Nanobody changes at a helical site on a bacterial peroxiredoxin

A phenylalanine stands out from a helix at the binding site of this bacterial peroxiredoxin, accompanied by small hydrophobic side chains, a methionine and several charged residues. The binder is a nanobody. Every structure described here, and every gain, loss or lack of effect, is estimated by computation rather than measured.

Target sequence: MAKKLIIIMVNTDPRNGEELGAPFFQATVAAAMDYEVDVVCTATSGQLMKKGFAEKLVVKPGSPKTVYDFIKDAHEAGAKFYCCSPNLDLFDMTADDLIPECEGIVGGAKVMEDIMEDDDVRVLTY

Starting nanobody: EVQLVESGGGLVQAGESLRLSCAASGSILSDAIAGWYRQPPGKQREGVAAIISESRIKYAESVKGRFAISKANAKNTVYLQMNSLRPEDTAVYYCKVEDPYGIYWGQGTQVTVSS

Modelled complex:
């Protein structure tokens, strides 16, 4: 039985806020079910790990809740967030720019190793 | 915007029971995580119970065996049955619902348990 979910955020356009709630909601659900959950923010989604970015985004126009609120809920449920190392250069970020909910920086090779060498891992991509 | 309205709170004696209800506007409960939180006097808000799916319910250790969460999707309502109440259960109880598009909180209902 799978014990771990890896959610890979690849190409989530911040201008389409409606797309940003579902991955974090799924992370919340899986973490609440006591699965181990990693959310890996890559490509354009790496900006979601930058301080000040997700708190300016909403899933529904006019909502009092931001995309950062969804991230916080998933983190409170137990999900661990990671930023891919190439995103730091791509978006002029340093480790000090990362939100406190971000566990750290991860390389693509390590993510692939986790996926391919552990039979207990499931993967969703967004 | 979806609204959640809690009811069923009140003043009771230790050992008694109460049933809280949380009525949601619209049909959002069937595909959402629904739960109850509480804020004791002078303390931070804490989780009490959650329905994650039909087969997955979580309780805080302090309420396991005494509280039971349920929902009636046809009534768009979440319930919290609170049995064997203790003075330390005194708090404002809040309903929370989350789905992929929103995070919703009720305004709270007071539960006071006297010894």
């Amino acid at each position: 039985m799978a014990k771990k979910l890896i959610i890979i955020m690849v190409n989530t356009d911040p201008r389409n806020g409606e797309e940003l709630g579902a991955p974090f909601f799924q992370a919340t659900v899986a973490a609440a079910m006591d699965y181990e959950v990693d959310v890996v923010c890559t490509a354009t989604s790496g900006q979601l790990m930058k301080k000040g970015f997700a708190e300016k985004l909403v899933v529904k126009p006019g909502s009092p809740k931001t995309v950062y609120d969804f991230i916080k809920d998933a983190h409170e449920a137990g999900a661990k967030f990671y930023c891919c190392s190439p995103n730091l250069d791509l978006f002029d970020m340093t480790a000090d720019d990362l939100i406190p909910e971000c566990e750290g920086i991860v390389g693509g090779a390590k993510v692939m190793e986790d996926i391919m060498e552990d039979d207990d891992v499931r993967v969703l991509t967004y | 915007e979806v609204q959640l309205v809690e009811s069923g709170g009140g003043l009771v004696q230790a050992g008694e029971s109460l049933r809280l209800s949380c009525a949601a506007s619209g049909s959002i409960l069937s595909d959402a995580i629904a739960g109850w939180y509480r804020q004791p006097p002078g303390k931070q808000r804490e989780g009490v119970a959650a329905i994650i799916s039909e087969s997955r319910i979580k309780y805080a250790e302090s309420v396991k065996g005494r509280f039971a969460i349920s929902k009636a999707n046809a009534k768009n309502t979440v319930y919290l049955q609170m049995n064997s109440l203790r003075p330390e259960d005194t708090a404002v109880y809040y309903c929370k619902v989350e789905d992929p598009y929103g995070i919703y909180w009720g305004q709270g209902t007071q539960v006071t348990v006297s010894s």

Numbering runs sequentially along each chain and follows no antibody scheme. All changes are in the nanobody, and each design is compared with the running best, initially the starting sequence.

What happens when CDR3 changes Asp99 to Asn?

Prediction: The modelled interaction gets stronger, and Asn99 is kept. Either side chain only grazes target Phe25 and Phe70, and binder Tyr101 and Tyr104 lose contact with target Lys60, so the contacts do not explain the gain. A small, neutral amide may be easier than a charge to place beside those rings.

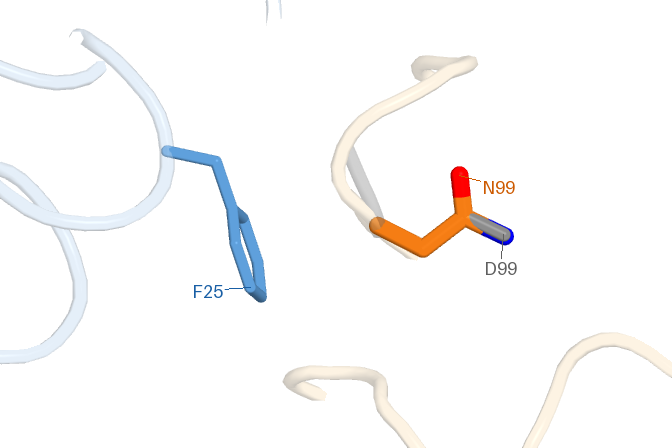
Asp99 to Asn near target Phe25, with the old side chain gray, the new one orange and the target blue. The close-ups each come from a single predicted structure, whose polar contacts are dashed; a bond that most other predictions lack is treated as absent in the text.

How does CDR3 respond to Glu98 to Arg, Asn99 to Leu and Ile103 to Tyr?

Prediction: The design ranks far worse, with no reliable binding position. Previously, Glu98 lay against target Phe25 and Asp73, and Ile103 against target Lys65, Asp69 and Phe70. Larger side chains may crowd this area, though no single change can be blamed.

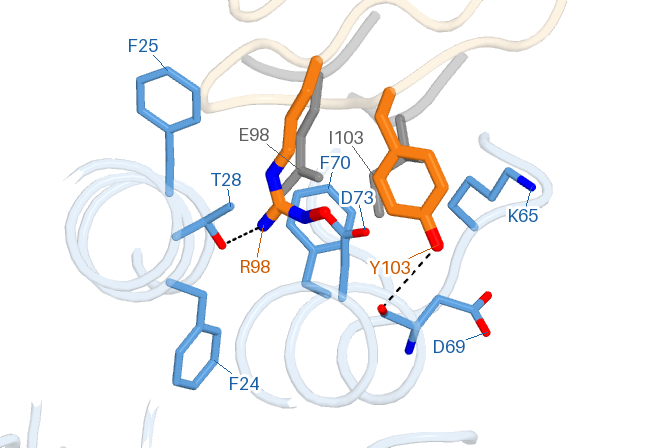
Ile103 to Tyr and Glu98 to Arg, with target Phe25, Lys65, Asp69, Phe70 and Asp73.

What follows from Ile33 to Tyr in CDR1, Arg56 to Gln in CDR2 and Gly102 to Asp in CDR3?

Prediction: Predicted affinity falls sharply. Ile33 rests on target Phe25, Thr28 and Val29, whereas tyrosine meets Val29 and Ala32. Gln56 lacks arginine's hydrogen bonds to target Met33 and Tyr35, and binder Lys58 loses its salt bridge to target Asp34. Asp102 gains a salt bridge to target Lys60 and a hydrogen bond to Ser63, apparently too little compensation.

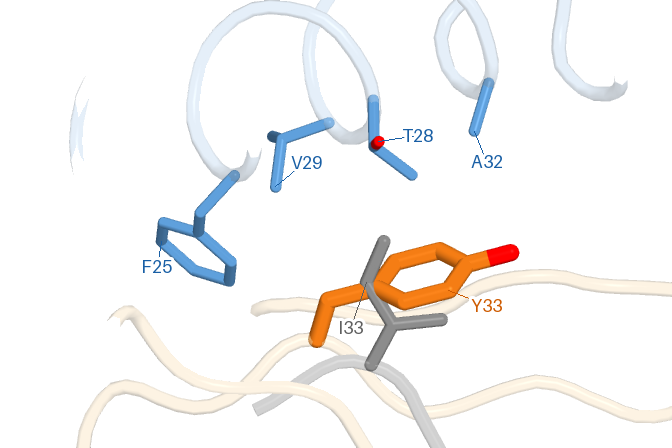
Ile33 to Tyr, with target Phe25, Thr28, Val29 and Ala32.

What about Ser53 to Thr in CDR2, with Pro100 to Arg and Tyr101 to Asp in CDR3?

Prediction: The combination is predicted to stabilize the complex and becomes the running best. Thr53 presses against target Met33, which serine only brushed, plausibly through its extra methyl group. Arg100 retains proline's contacts with target Ala22 and Phe25, while Asp101 gives up tyrosine's packing against target Val59. Binder Ile52 and Arg56 lose contact with target Met33 and Tyr35, respectively. Which change helps is unresolved.

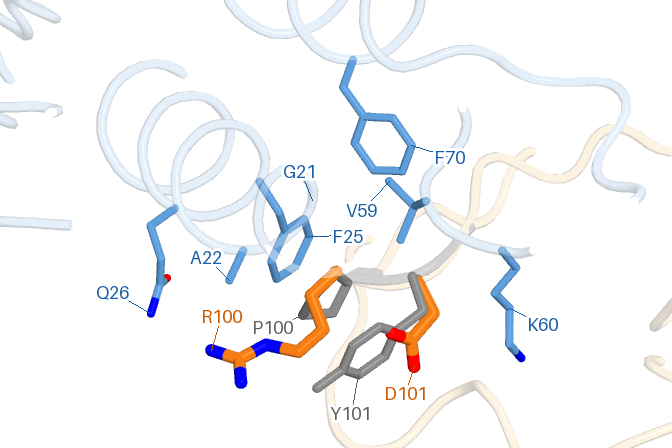
Pro100 to Arg and Tyr101 to Asp, with target Ala22, Phe25, Val59 and Lys60.

How do Lys58 to Leu in CDR2 and Lys96 to Ala in CDR3 affect the complex?

Prediction: They are predicted to destabilize it greatly, and no dependable arrangement emerges. Lys58 formed a salt bridge with target Asp34 and a hydrogen bond to the Ala32 backbone, while Lys96 paired with target Asp73. Nonpolar side chains can do neither, suggesting that at least one lysine anchors the nanobody.

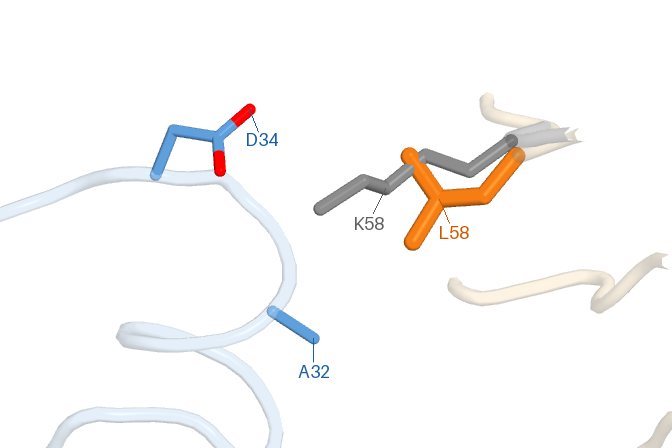
Lys58 to Leu, overlaid on the earlier design's pose, with target Ala32 and Asp34.

What is the effect of Ile33 to Val in CDR1 and Ile52 to Lys in CDR2?

Prediction: The modelled interaction gets much weaker, and the nanobody's placement is uncertain. Valine shortens the side chain that covered target Phe25, Thr28 and Val29, and lysine puts a charge where isoleucine touched target Ala32. Either could disturb this largely hydrophobic patch.

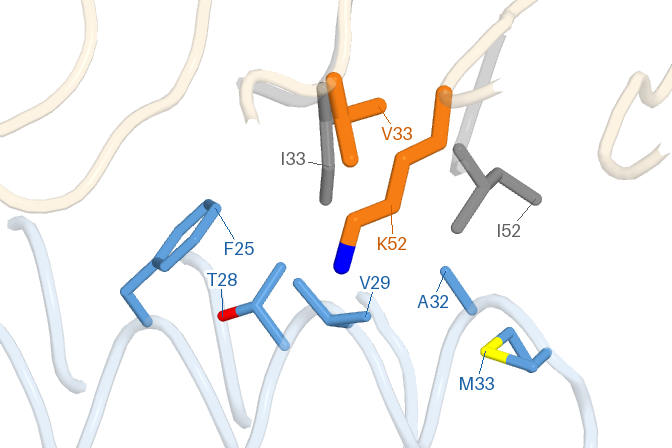
Ile33 to Val and Ile52 to Lys, overlaid on the earlier design's pose, with target Phe25, Thr28, Val29 and Ala32.

How does a design fare with Ile52 to Met and Arg56 to Pro in CDR2, plus Glu98 to Asp in CDR3?

Prediction: It ranks far worse, yielding no trustworthy complex. Proline cannot reproduce arginine's hydrogen bond to the target Met33 backbone, aspartate may fall short of target Phe25, and methionine may fit differently against target Ala32. These possible causes remain entangled.

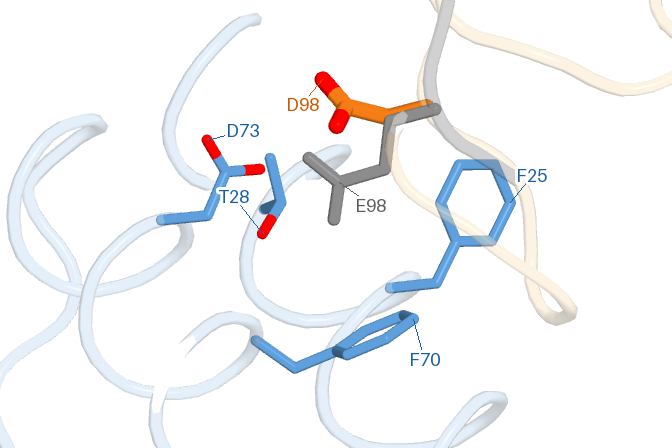
Glu98 to Asp, with target Phe25, Thr28, Phe70 and Asp73.

What comes of changing Glu54 to Asp and Arg56 to Tyr in CDR2?

Prediction: Predicted affinity rises, and both changes carry forward. Like arginine, Tyr56 lies against target Met33 and hydrogen-bonds to its backbone, and it adds a hydrogen bond to target Asp34. Position 54 makes no lasting target contact in either form, so tyrosine, with its ring and hydroxyl, is the likelier contributor, although it is not tested alone.

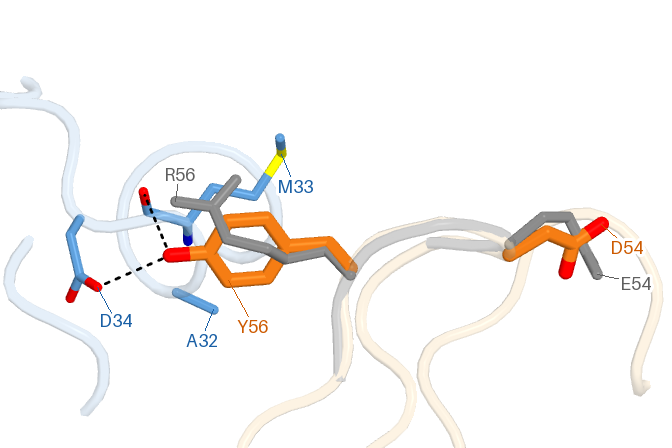
Arg56 to Tyr and Glu54 to Asp, with target Ala32, Met33 and Asp34.

Where do Asp31 to Ser in CDR1 and Ile103 to Met in CDR3 leave the design?

Prediction: It ranks much worse. Position 31 still just skims target Phe25. Met103 keeps isoleucine's partners and also reaches target Asp73, but binder Ile33 loses target Thr28. These modest shifts do not readily explain so large a drop.

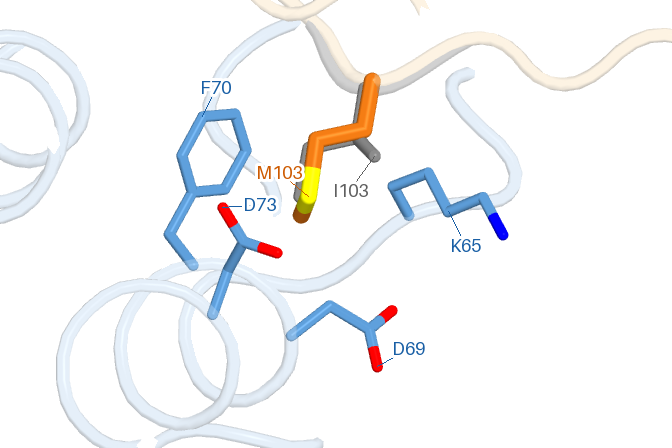
Ile103 to Met, with target Lys65, Asp69, Phe70 and Asp73.

What if Tyr56 to Arg in CDR2 accompanies Lys96 to His and Asn99 to Phe in CDR3?

Prediction: Predicted affinity falls steeply, and no clear binding mode remains. Arginine worked at 56 earlier, so suspicion rests more on CDR3. Histidine, shorter and mostly neutral, is unlikely to preserve the salt bridge to target Asp73, and phenylalanine adds bulk where asparagine lightly met target Phe25 and Phe70.

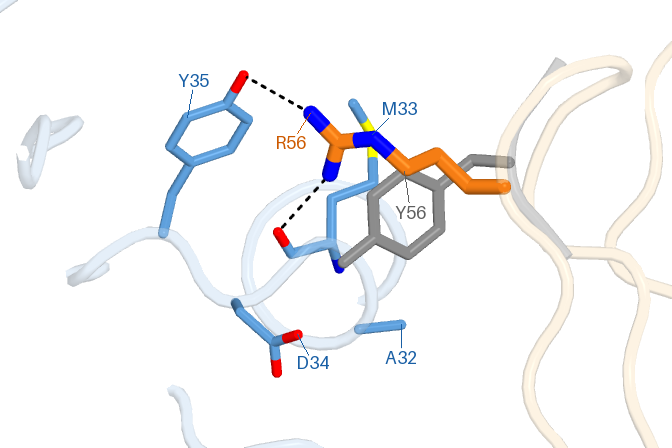
Tyr56 to Arg, with target Ala32, Met33, Asp34 and Tyr35.

What results from Ala32 to Met in CDR1, Ile52 to Leu in CDR2 and Asn99 to Phe in CDR3?

Prediction: These changes are predicted to destabilize the complex severely, leaving its geometry unsettled. Binder Ala32 and Asn99 only grazed target Phe25, but light contact need not mean spare room. Leucine's different branching could also upset the fit of position 52 against target Val29 and Ala32.

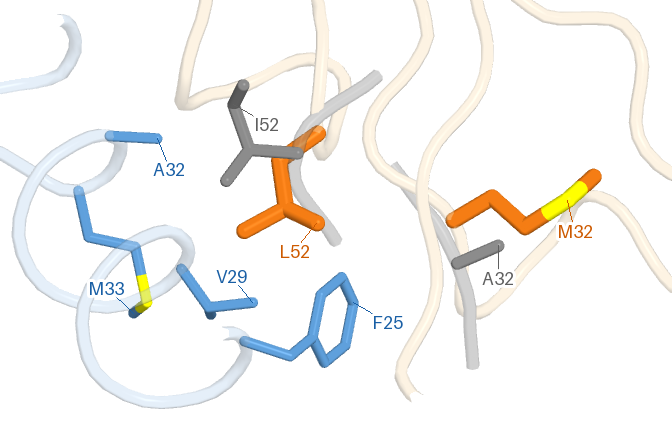
Binder Ile52 to Leu and Ala32 to Met, with target Phe25, Val29, Ala32 and Met33.

What does Asn99 to Asp in CDR3 do on its own?

Prediction: The modelled interaction gets weaker, so Asn99 stays. The faint contacts with target Phe25 and Phe70 persist, and binder Glu1 gains one with target Pro64, which does not explain the loss. Asparagine now beats the similarly sized aspartate in two backgrounds, suggesting a cost for negative charge here.

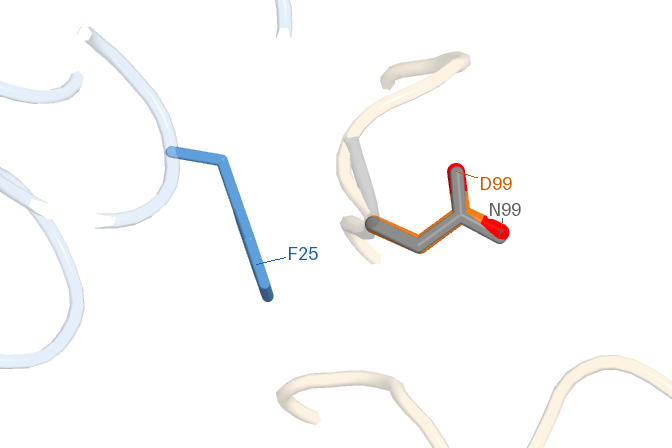
Asn99 to Asp, with target Phe25.

How do Lys96 to Leu and Ile103 to Leu in CDR3 compare with the running best?

Prediction: The pair ranks far worse. Leu103 retains target Lys65, Asp69 and Phe70, but Leu96 has no persistent partner. Target Asp73 loses both its salt bridge and its contact with binder Glu98, which points toward the missing lysine without isolating it.

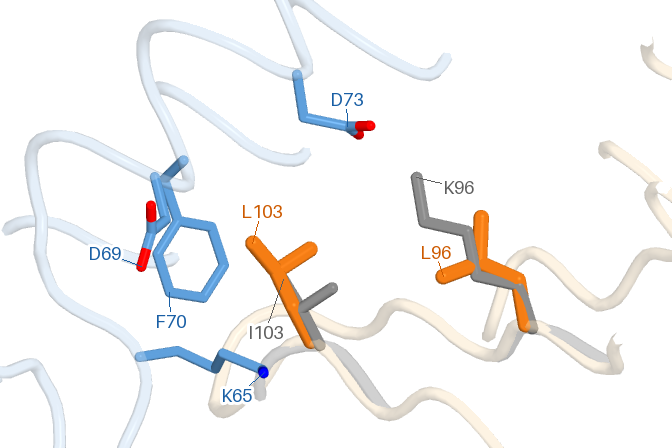
Ile103 to Leu and Lys96 to Leu, with target Lys65, Asp69, Phe70 and Asp73.

What happens with Tyr56 to Arg in CDR2, plus Arg100 to Glu and Ile103 to Phe in CDR3?

Prediction: A large fall in predicted affinity follows. Positions 100 and 103 keep their partners, but position 56 loses its hydrogen bond to target Asp34. Binder Ile52 also parts from target Val29, and binder Glu98 from target Asp73. Added bulk or negative charge may shift CDR3.

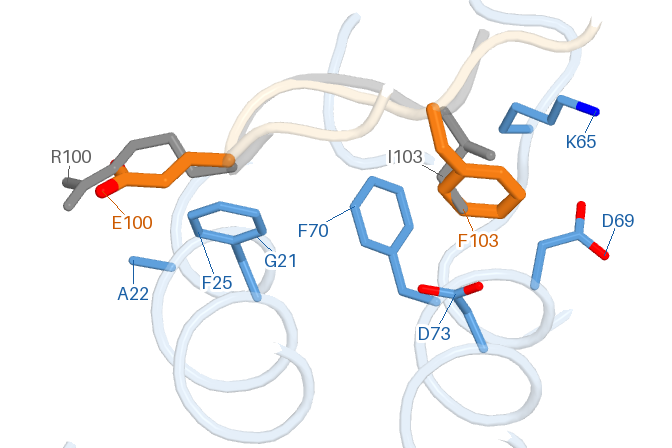
Arg100 to Glu and Ile103 to Phe, with target Ala22, Phe25, Lys65, Asp69 and Phe70.

What is the outcome of Ile33 to Leu in CDR1, with Asp101 to Tyr and Ile103 to Phe in CDR3?

Prediction: The modelled interaction becomes far weaker. Leu33 merely brushes the target helix that isoleucine packed against, and Tyr101 loosens aspartate's contact with target Lys60. Phe103 keeps the same partners, yet binder Glu98 again loses target Asp73. Side-chain shape may matter as much as hydrophobicity.

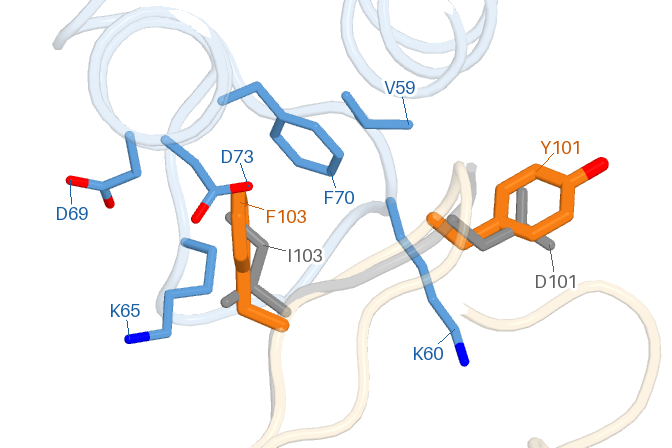
Ile103 to Phe and Asp101 to Tyr, with target Val59, Lys60, Lys65, Asp69, Phe70 and Asp73.

The overall best design ranks far better than the start. It carries Ser53 to Thr, Glu54 to Asp, Arg56 to Tyr, Asp99 to Asn, Pro100 to Arg and Tyr101 to Asp, and its interface is predicted with confidence.

Final nanobody: EVQLVESGGGLVQAGESLRLSCAASGSILSDAIAGWYRQPPGKQREGVAAIITDSYIKYAESVKGRFAISKANAKNTVYLQMNSLRPEDTAVYYCKVENRDGIYWGQGTQVTVSS

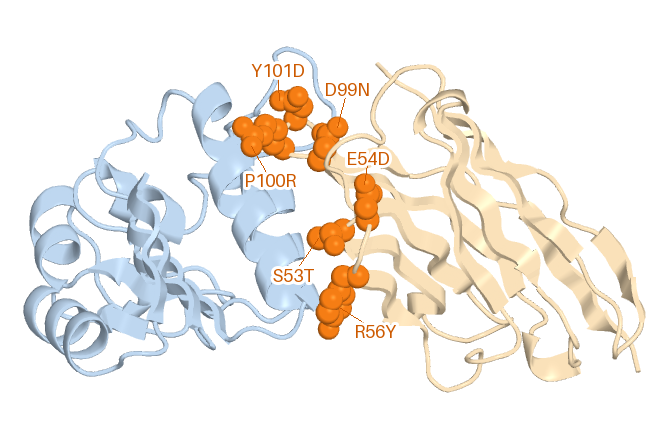
The final complex, with the target pale blue, the nanobody pale orange and side chains that differ from the start as orange spheres.

For this target, the predictions favor hydrophobic packing supported by salt bridges. Binder Ile33 and Ile52 cover the target helix from Phe25 to Ala32, while binder Ile103 meets target Lys65, Asp69 and Phe70. Lysines at binder positions 58 and 96 pair with target Asp34 and Asp73. Tyrosine at 56 combines packing and hydrogen bonding at target Met33 and Asp34. In CDR3, Glu98 and Arg100 lie against target Phe25, Asp101 meets target Lys60, and Asn is preferred over Asp at 99.

The predictions disfavor removing the lysines, replacing the isoleucines even with similar residues, and placing bulky hydrophobic side chains at 99. Those cautions come from designs with several changes, so each is less certain than the preference for Asn99 over Asp.